# Reading the interface of a minibinder for the acetolactate synthase 2 small subunit

The surface covered by this binder consists of an exposed β-strand, the helix beside it and the loops nearby. It belongs to the small subunit of bacterial acetolactate synthase 2, an enzyme of branched-chain amino acid synthesis.

Target sequence: MNNYKLIIMTDDRQVVLERILQVTRYRGFLINGINAQVNTGNQIATIELYVSSERPIELLIDQINKLIDIKGVKVDNKAENNSAQQHSA

Starting minibinder, 70 residues: SPPPNTLALNLWYVGGKPYVEVKMRGVSKEAKIRFLKRSMRTVRAFFGEEGIEENIRRLEEMLREVEAEN

This is the structural model for those sequences.
Amino acid sequence: MNNYKLIIMTDDRQVVLERILQVTRYRGFLINGINAQVNTGNQIATIELYVSSERPIELLIDQINKLIDIKGVKVDNKAENNSAQQHSA
Amino acid sequence: SPPPNTLALNLWYVGGKPYVEVKMRGVSKEAKIRFLKRSMRTVRAFFGEEGIEENIRRLEEMLREVEAEN
């Protein structure tokens, strides 16, 4: 089981979020969390998607890149799942 | 320096329970209303309908408070 953080740039913050969630689950990735931040000046959203899977992360990246309104997808190459929100402190 | 204008939604599981955080800073009343309404839809899409009643109620309270701003 590996943990990944994806950074996704998009120009439609709501419809794209639902599609990202659907694709992620369809491809068998566990979604641990999501953070969506919107730039109010140009309506561009930055989405941080936290996932876990035994499957290659490239499968998910390829599927997200095919969605309408996706401007870019990057993987943050940290395999740590030790952010302040991971355990009940 | 602090971020100028912020609309943010953070969804997570804490102790197996839905965790929802919303930040709204330096934006118009109309933008807050739209964001809160869309956030409730996203919460349902992310967690499903079970275990989110408390979080949805809090977002609805936020919405009422924003709607009362003048």

All structures here are computed, as is every judgment that a substitution strengthens binding, weakens it or leaves it alone; nothing is measured.

In the starting model, the binder's first strand pairs with the target's strand, making backbone hydrogen bonds from L7, L9 and L11 to target V38, A36 and I34, respectively. The binder's first helix runs past target Q14, E18, L21 and R25. Each design is made from and compared with the current lead, which at first is the starting sequence.

## 1. What does L11->T/F46->Y do?

The design is predicted to bind far worse. In the current lead, strand residue L11 rests against target I34, while helix residue F46 sits among target L21, I31, G33 and I34. The variant has no reliably modelled position on the target. Both substitutions bring a hydroxyl to a largely nonpolar patch, a plausible cost, but their effects cannot be separated.

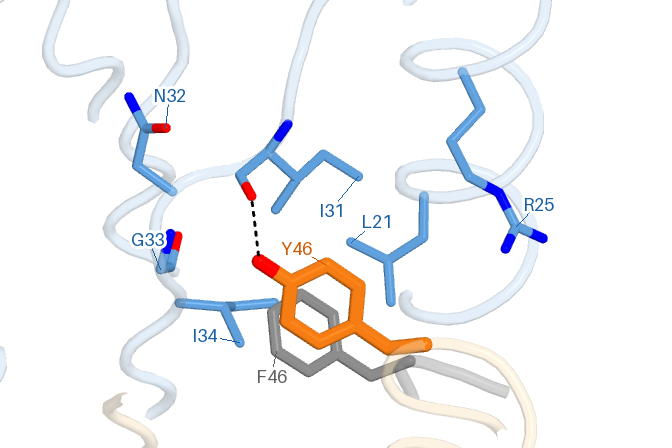
F46->Y beside target L21, R25, I31 and I34, with the old side chain gray, the new one orange and target residues blue. Throughout, dashed lines are the polar contacts of just the one model drawn; the text goes by what most predictions agree on, which may be fewer bonds.

## 2. How does L7->H/N10->H fare?

Predicted affinity is lower. On the binder's first strand, H7 keeps leucine's backbone bond to target V38 and its contact with target T40. H10 hydrogen-bonds to target N35, which asparagine only grazes. Binder N5 also gains bonds to target T40, and binder T42 meets target L17. These gains do not explain the decline, and they show that added contacts need not improve a design.

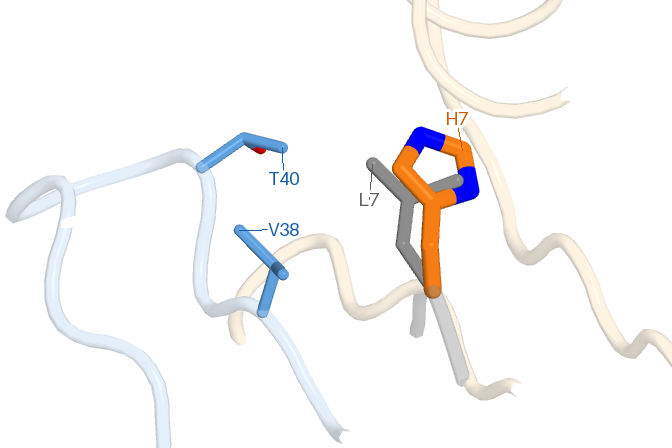
L7->H with target V38 and T40.

## 3. What follows from L9->Y/F46->Q?

This design ranks worse. Y9 preserves the strand's backbone bond to target A36 and reaches target L17. Q46 still touches target L21 but gives up I31, G33, I34 and the backbone bond to R25, and binder W12 loses target N32, G33 and Y50. Trading a nonpolar ring for a polar amide probably hurts, although tyrosine may share the blame.

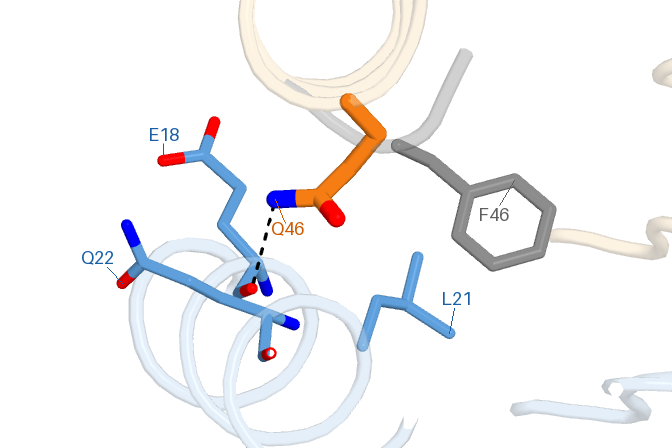
F46->Q near target E18, L21 and Q22, with the old binder superimposed on the new pose.

## 4. Where does L9->A/R41->G rank?

It ranks far worse than the current lead. Binder L9 pairs with target A36 through its backbone, and helix residue R41 lies against target Q14 while forming a salt bridge with E18. With both side chains cut back, no dependable complex emerges. Glycine removes the charge and tends to loosen helices, while alanine offers less nonpolar bulk; either could contribute.

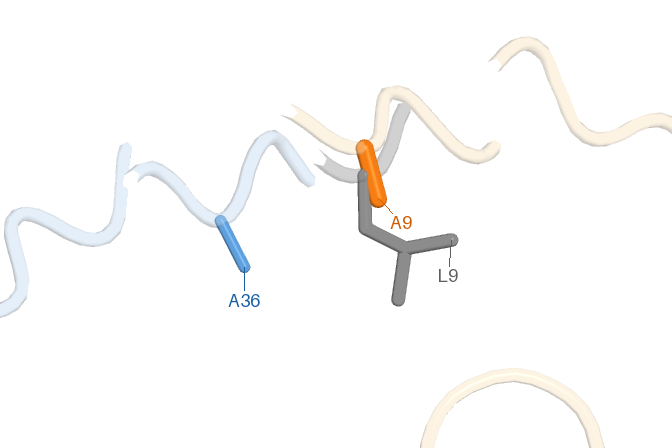
L9->A next to target A36.

## 5. What happens with L11->E?

Predicted affinity is far lower. L11 meets target I34 through both backbone and side chain, whereas the glutamate variant cannot be placed with confidence. Since this substitution comes alone, it shows that position 11 matters. Glutamate could make the same backbone bond, so the likely problem is burying a charge against a nonpolar neighbor.

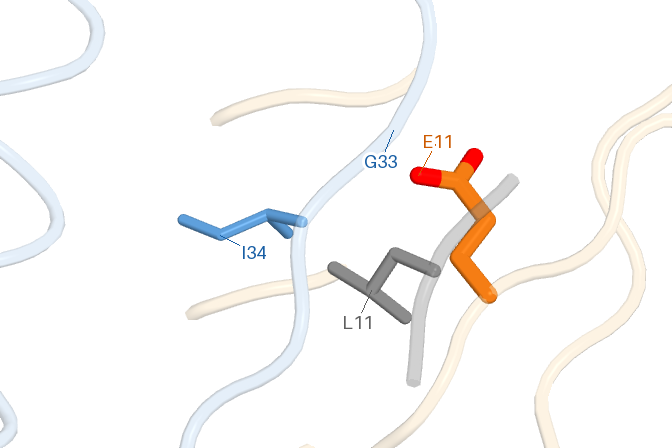
L11->E beside target G33 and I34, with the variant superimposed on the earlier design's pose.

## 6. How does W12->Q compare?

The design is predicted to bind better and becomes the current lead. W12, on the first strand, touches target N32, G33, Y50, Q85 and Q86; glutamine merely brushes N32 and G33. Meanwhile, binder T42 gains contact with target L17. One reading is that a smaller, polar side chain suits this edge of the interface and lets the binder's helix settle closer.

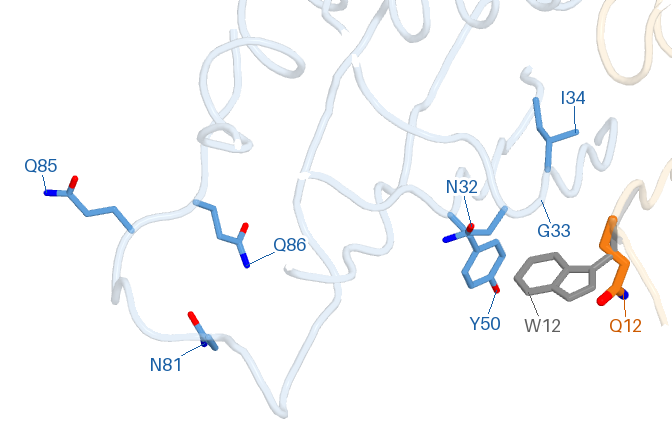
W12->Q with target N32, G33, Y50, Q85 and Q86.

## 7. What is the effect of N10->Y/L11->S?

The pair ranks far worse. In the current lead, N10 only skims target I34 and N35, while its strand neighbor L11 bonds to and presses against target I34. The variant's placement is too uncertain to read contacts from. Small, polar serine is probably a poor replacement for leucine, in keeping with design 5, though tyrosine's part is unknown.

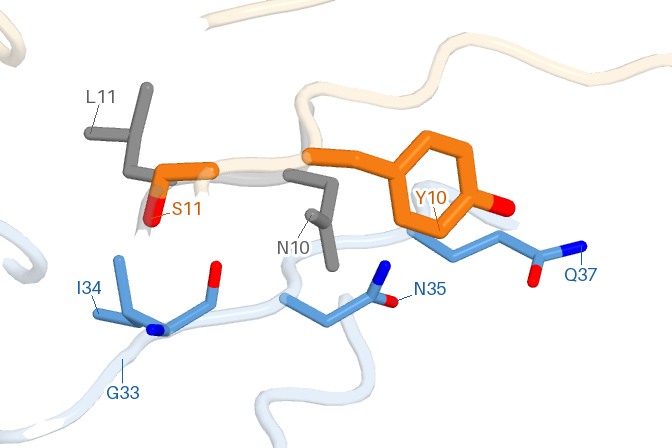
N10->Y/L11->S near target G33, I34, N35 and Q37, with the variant overlaid on the earlier design's pose.

## 8. What does N10->L/R38->Q change?

Binding is predicted to be far worse. Binder N10 has little hold on the target, but helix residue R38 forms a salt bridge with target D12 in the current lead and lies along target Q14. The variant yields no trustworthy arrangement. Neutral glutamine cannot supply that charge pair, and leucine makes a polar strand position greasy, so both are possible causes.

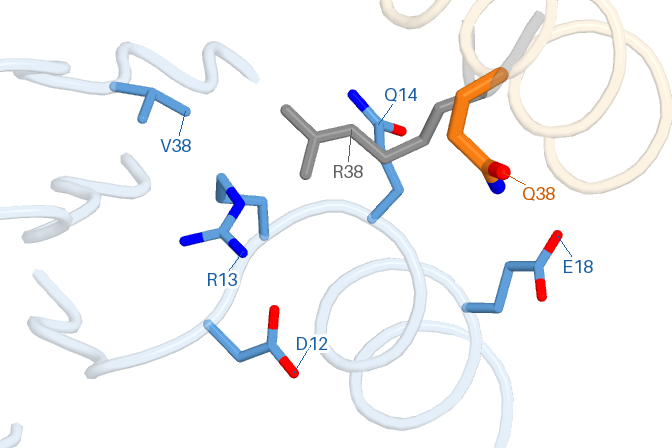
R38->Q with target D12, R13, Q14 and E18.

## 9. How does N10->D/L11->Y turn out?

Its predicted affinity is far lower. The model cannot settle on a complex, leaving the fate of N10's light contacts and L11's hold on target I34 unknown. Tyrosine may be too bulky for leucine's place, and aspartate generally favors strands poorly. Neither explanation is tested alone.

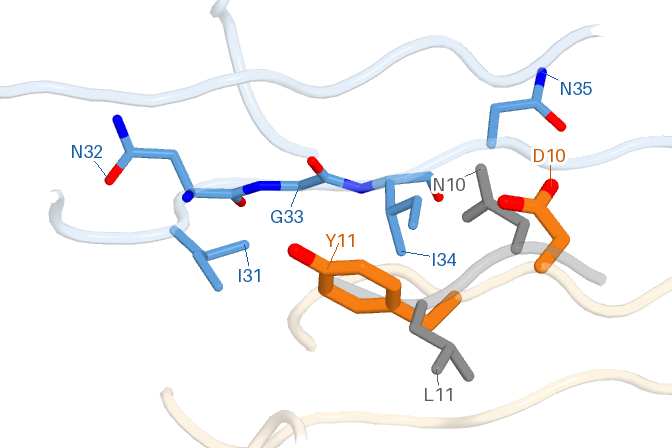
N10->D/L11->Y along target I31 through N35.

## 10. What comes of M40->I?

Predicted affinity is about the same, and the current lead stays. Position 40 lies in the binder's first helix, yet neither methionine nor isoleucine makes lasting contact with the target. Neighboring helix residues point in different directions, which probably lets this nonpolar exchange pass quietly right beside R41.

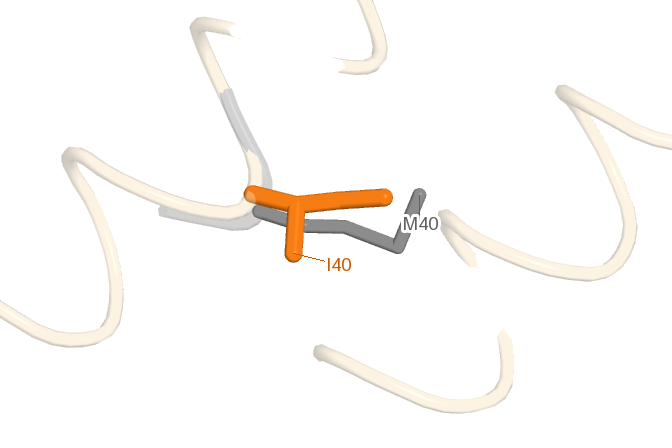
M40->I, with no target residue near enough to be drawn.

## 11. Where does T42->A rank?

It ranks worse. Both threonine and alanine touch target L17 from the first helix, and binder A45 even gains contact with target L21, so no lost partner accounts for the result. Alanine may simply fill the space against L17 less completely than a branched side chain does.

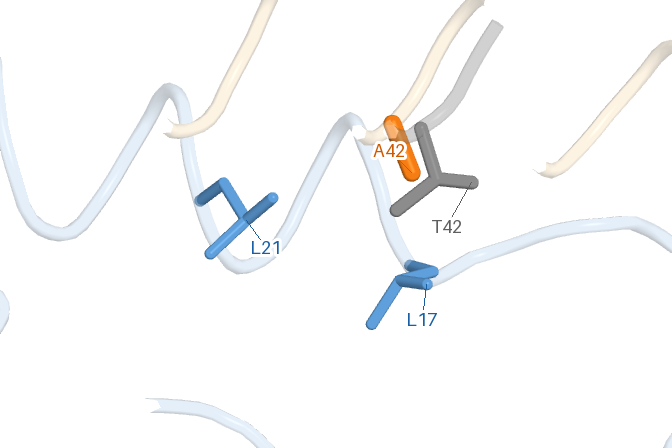
T42->A beside target L17 and L21.

## 12. What happens with L9->Y/T42->I?

The design is predicted to bind worse. Y9 retains the backbone bond to target A36 and adds packing against target L17 and A36. I42 keeps threonine's contact with L17 and extends to target E18. Two enlarged side chains now converge on the same target leucine, so crowding is plausible. Tyrosine at position 9 also appears in design 3, but in neither case alone.

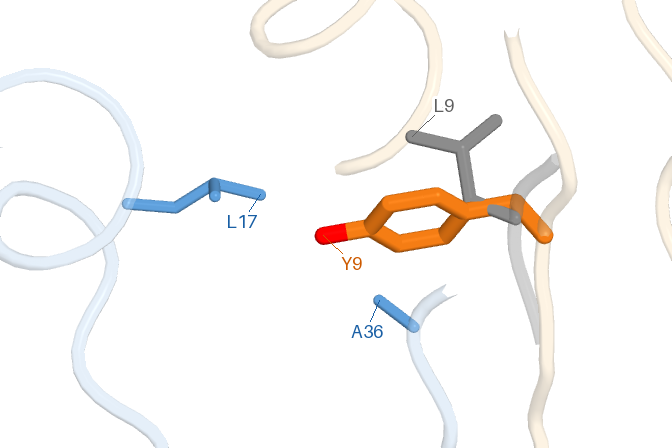
L9->Y with target L17 and A36.

## 13. How does Q12->L fare?

Predicted affinity is lower. Leucine grazes target N32 and G33 just as glutamine does, and binder V27 gains contact with target T40, so the contacts offer no clear cause. Glutamine outranks both tryptophan and leucine here, which suggests that this strand position prefers a polar side chain to a hydrophobic one.

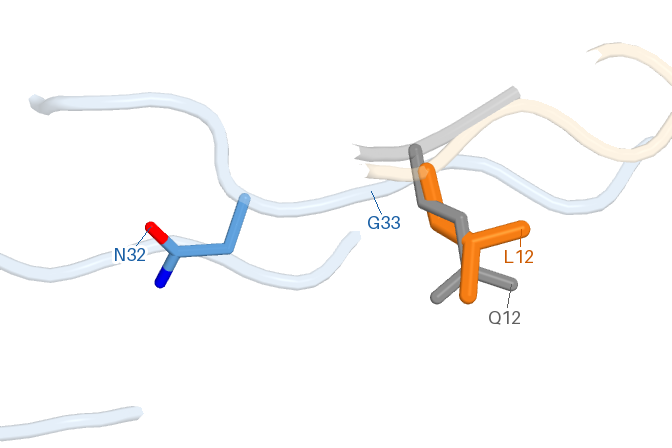
Q12->L next to target N32 and G33.

## 14. What does T42->V/V66->A do?

This design ranks better, and both substitutions pass into the current lead. V42 keeps the contact with target L17, although binder R38 stops leaning on target Q14. Position 66, in the second helix, has no persistent target contact before or after.

Valine has nearly threonine's shape, with a methyl replacing the hydroxyl, and should suit a leucine neighbor. That makes it the likelier contributor, but A66 could act through the binder's fold.

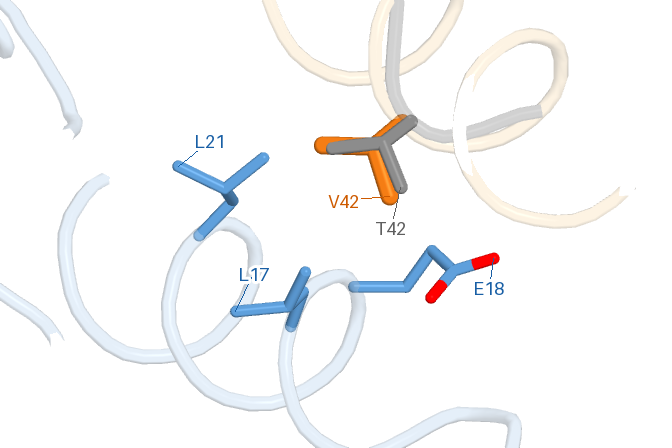
T42->V among target L17, E18 and L21.

## 15. What follows from R38->E/I56->M?

Binding is predicted to be worse. Binder R38's salt bridge with target D12 disappears, and glutamate makes only glancing contact with target V15. Position 56, in the second helix, stays off the interface with either residue. Placing a negative charge near the target's aspartate is the probable cause, though it is not isolated.

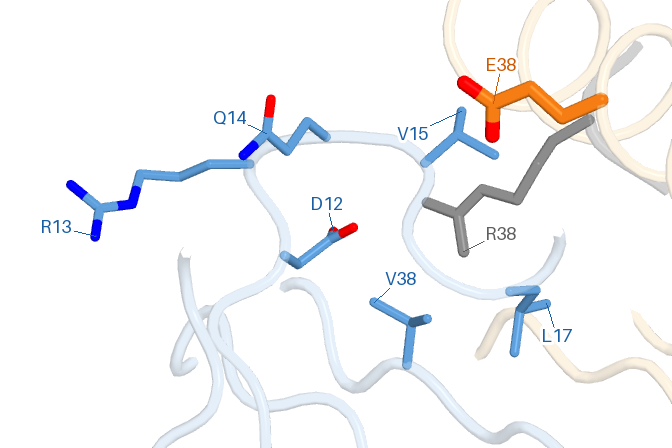
R38->E near target D12, R13, Q14 and V15.

## 16. How does V27->Y/F46->L compare?

It ranks far worse. In a binder loop, Y27 hydrogen-bonds to the backbone of target T40, which valine hardly reaches, but binder L7 loses its contact with T40. L46 keeps the backbone bond to target R25 and contact with I31 while losing L21, G33 and I34. Leucine appears unable to span the patch that phenylalanine covers, though the loop substitution may also cost something.

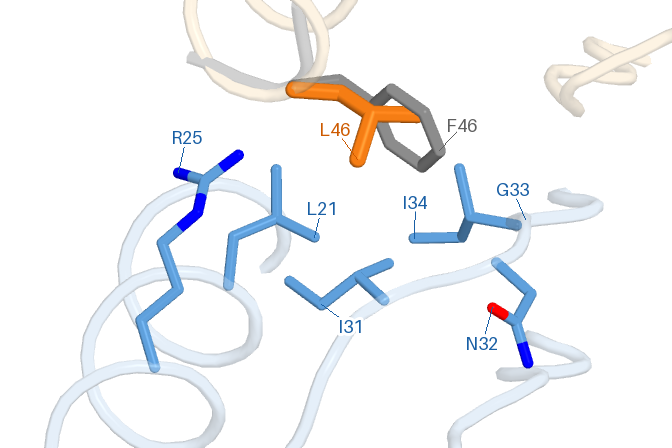
F46->L with target L21, R25, I31, G33 and I34.

## 17. What is the effect of A8->Y/L9->I?

Predicted affinity is higher, making this the current lead. Y8 covers target N35 as well as Q37, alanine's only partner, and I9 maintains the backbone bond to target A36. Elsewhere, binder N10 settles against target N35, binder V27 meets target T40, and binder R38 bonds to the backbone of target R13.

Tyrosine and isoleucine both favor β-strands, so together they may steady the pairing with the target.

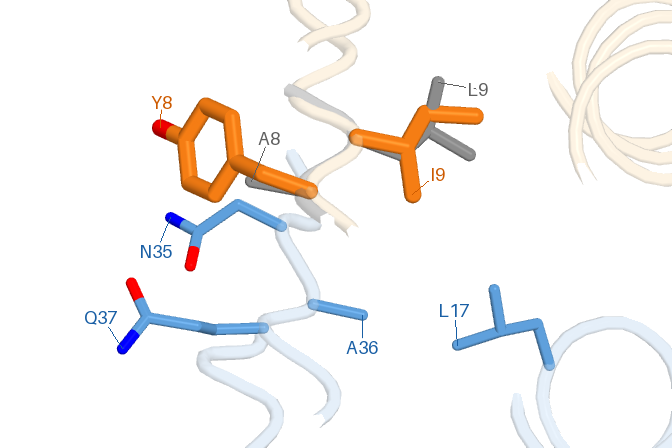
A8->Y/L9->I beside target L17, N35, A36 and Q37.

## 18. What comes of Y8->V?

The design ranks about the same, so Y8 stays. Valine retains contact with target Q37 and gives up N35. The ring's extra reach therefore seems dispensable. This does not assign the previous gain to I9, because valine also favors strands and might offer the same advantage over alanine.

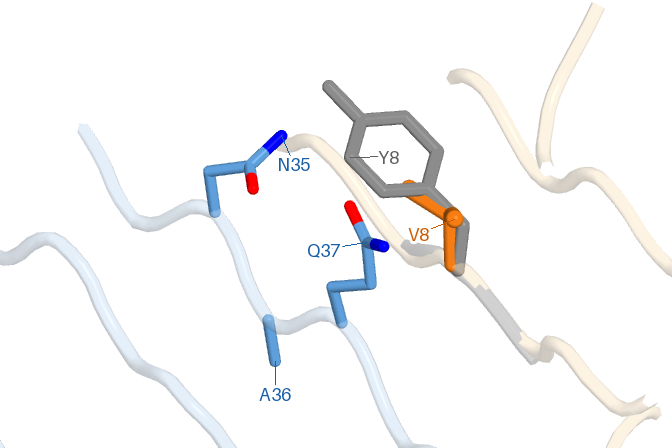
Y8->V with target N35, A36 and Q37.

## 19. How does P2->Y turn out?

Predicted binding is essentially unchanged, and the substitution is not carried forward. Position 2 sits in a loop at the binder's N-terminus, where neither proline nor tyrosine engages the target consistently. An aromatic ring presumably adds little without a surface to meet.

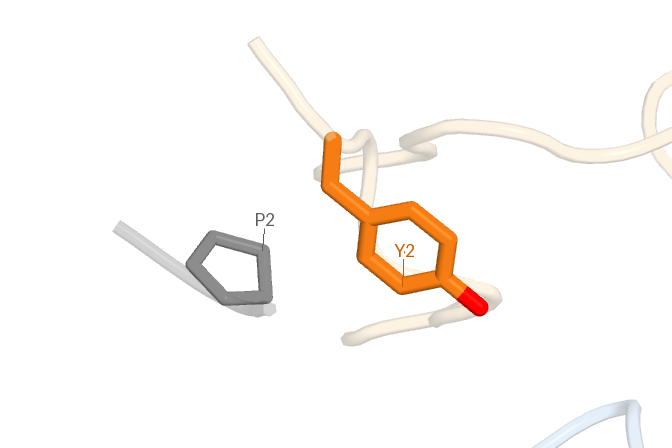
P2->Y, with the old binder overlaid on the new pose and no target residue close enough to show.

## What this target wants from a binder

The best design overall is design 17, which carries A8->Y/L9->I/W12->Q/T42->V/V66->A. It is predicted to bind far better than the start, and its interface is modelled with confidence.

Final sequence: SPPPNTLYINLQYVGGKPYVEVKMRGVSKEAKIRFLKRSMRVVRAFFGEEGIEENIRRLEEMLREAEAEN

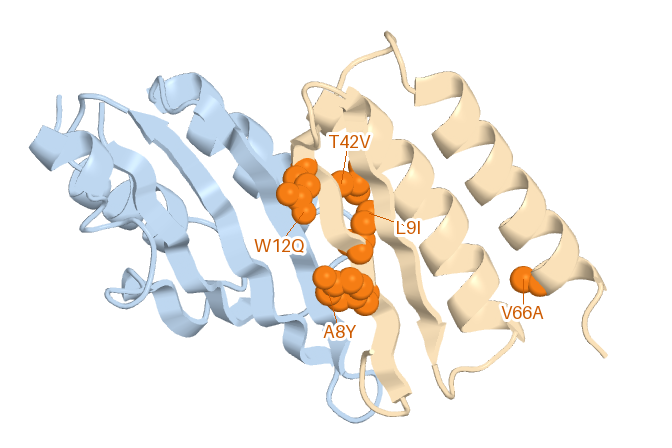
The whole final complex, with the target pale blue, the binder pale orange and side chains that differ from the start as orange spheres.

The predictions favor a binder strand that pairs with the target from I34 to T40, through the backbones of binder L11, I9, L7 and N5. Strand-forming side chains suit its middle: tyrosine or valine at position 8, alongside isoleucine at 9. Position 12 does best with polar glutamine. Asparagine remains at 10, although its replacements are only seen in pairs.

Beside the strand, the models favor closely fitted nonpolar side chains: leucine at 11 against target I34, valine at 42 against target L17, and phenylalanine at 46 across target L21, I31, G33 and I34. Binder arginines at 38 and 41 complement target D12 and E18.

The clearest things to avoid, from single substitutions, are glutamate at 11, tryptophan or leucine at 12, and alanine at 42. Paired substitutions also argue, less directly, against other replacements of L11, tyrosine at 9, and giving up F46 or either arginine. The substitutions at positions 2 and 40, which lack steady target contacts, leave predicted affinity about where it is.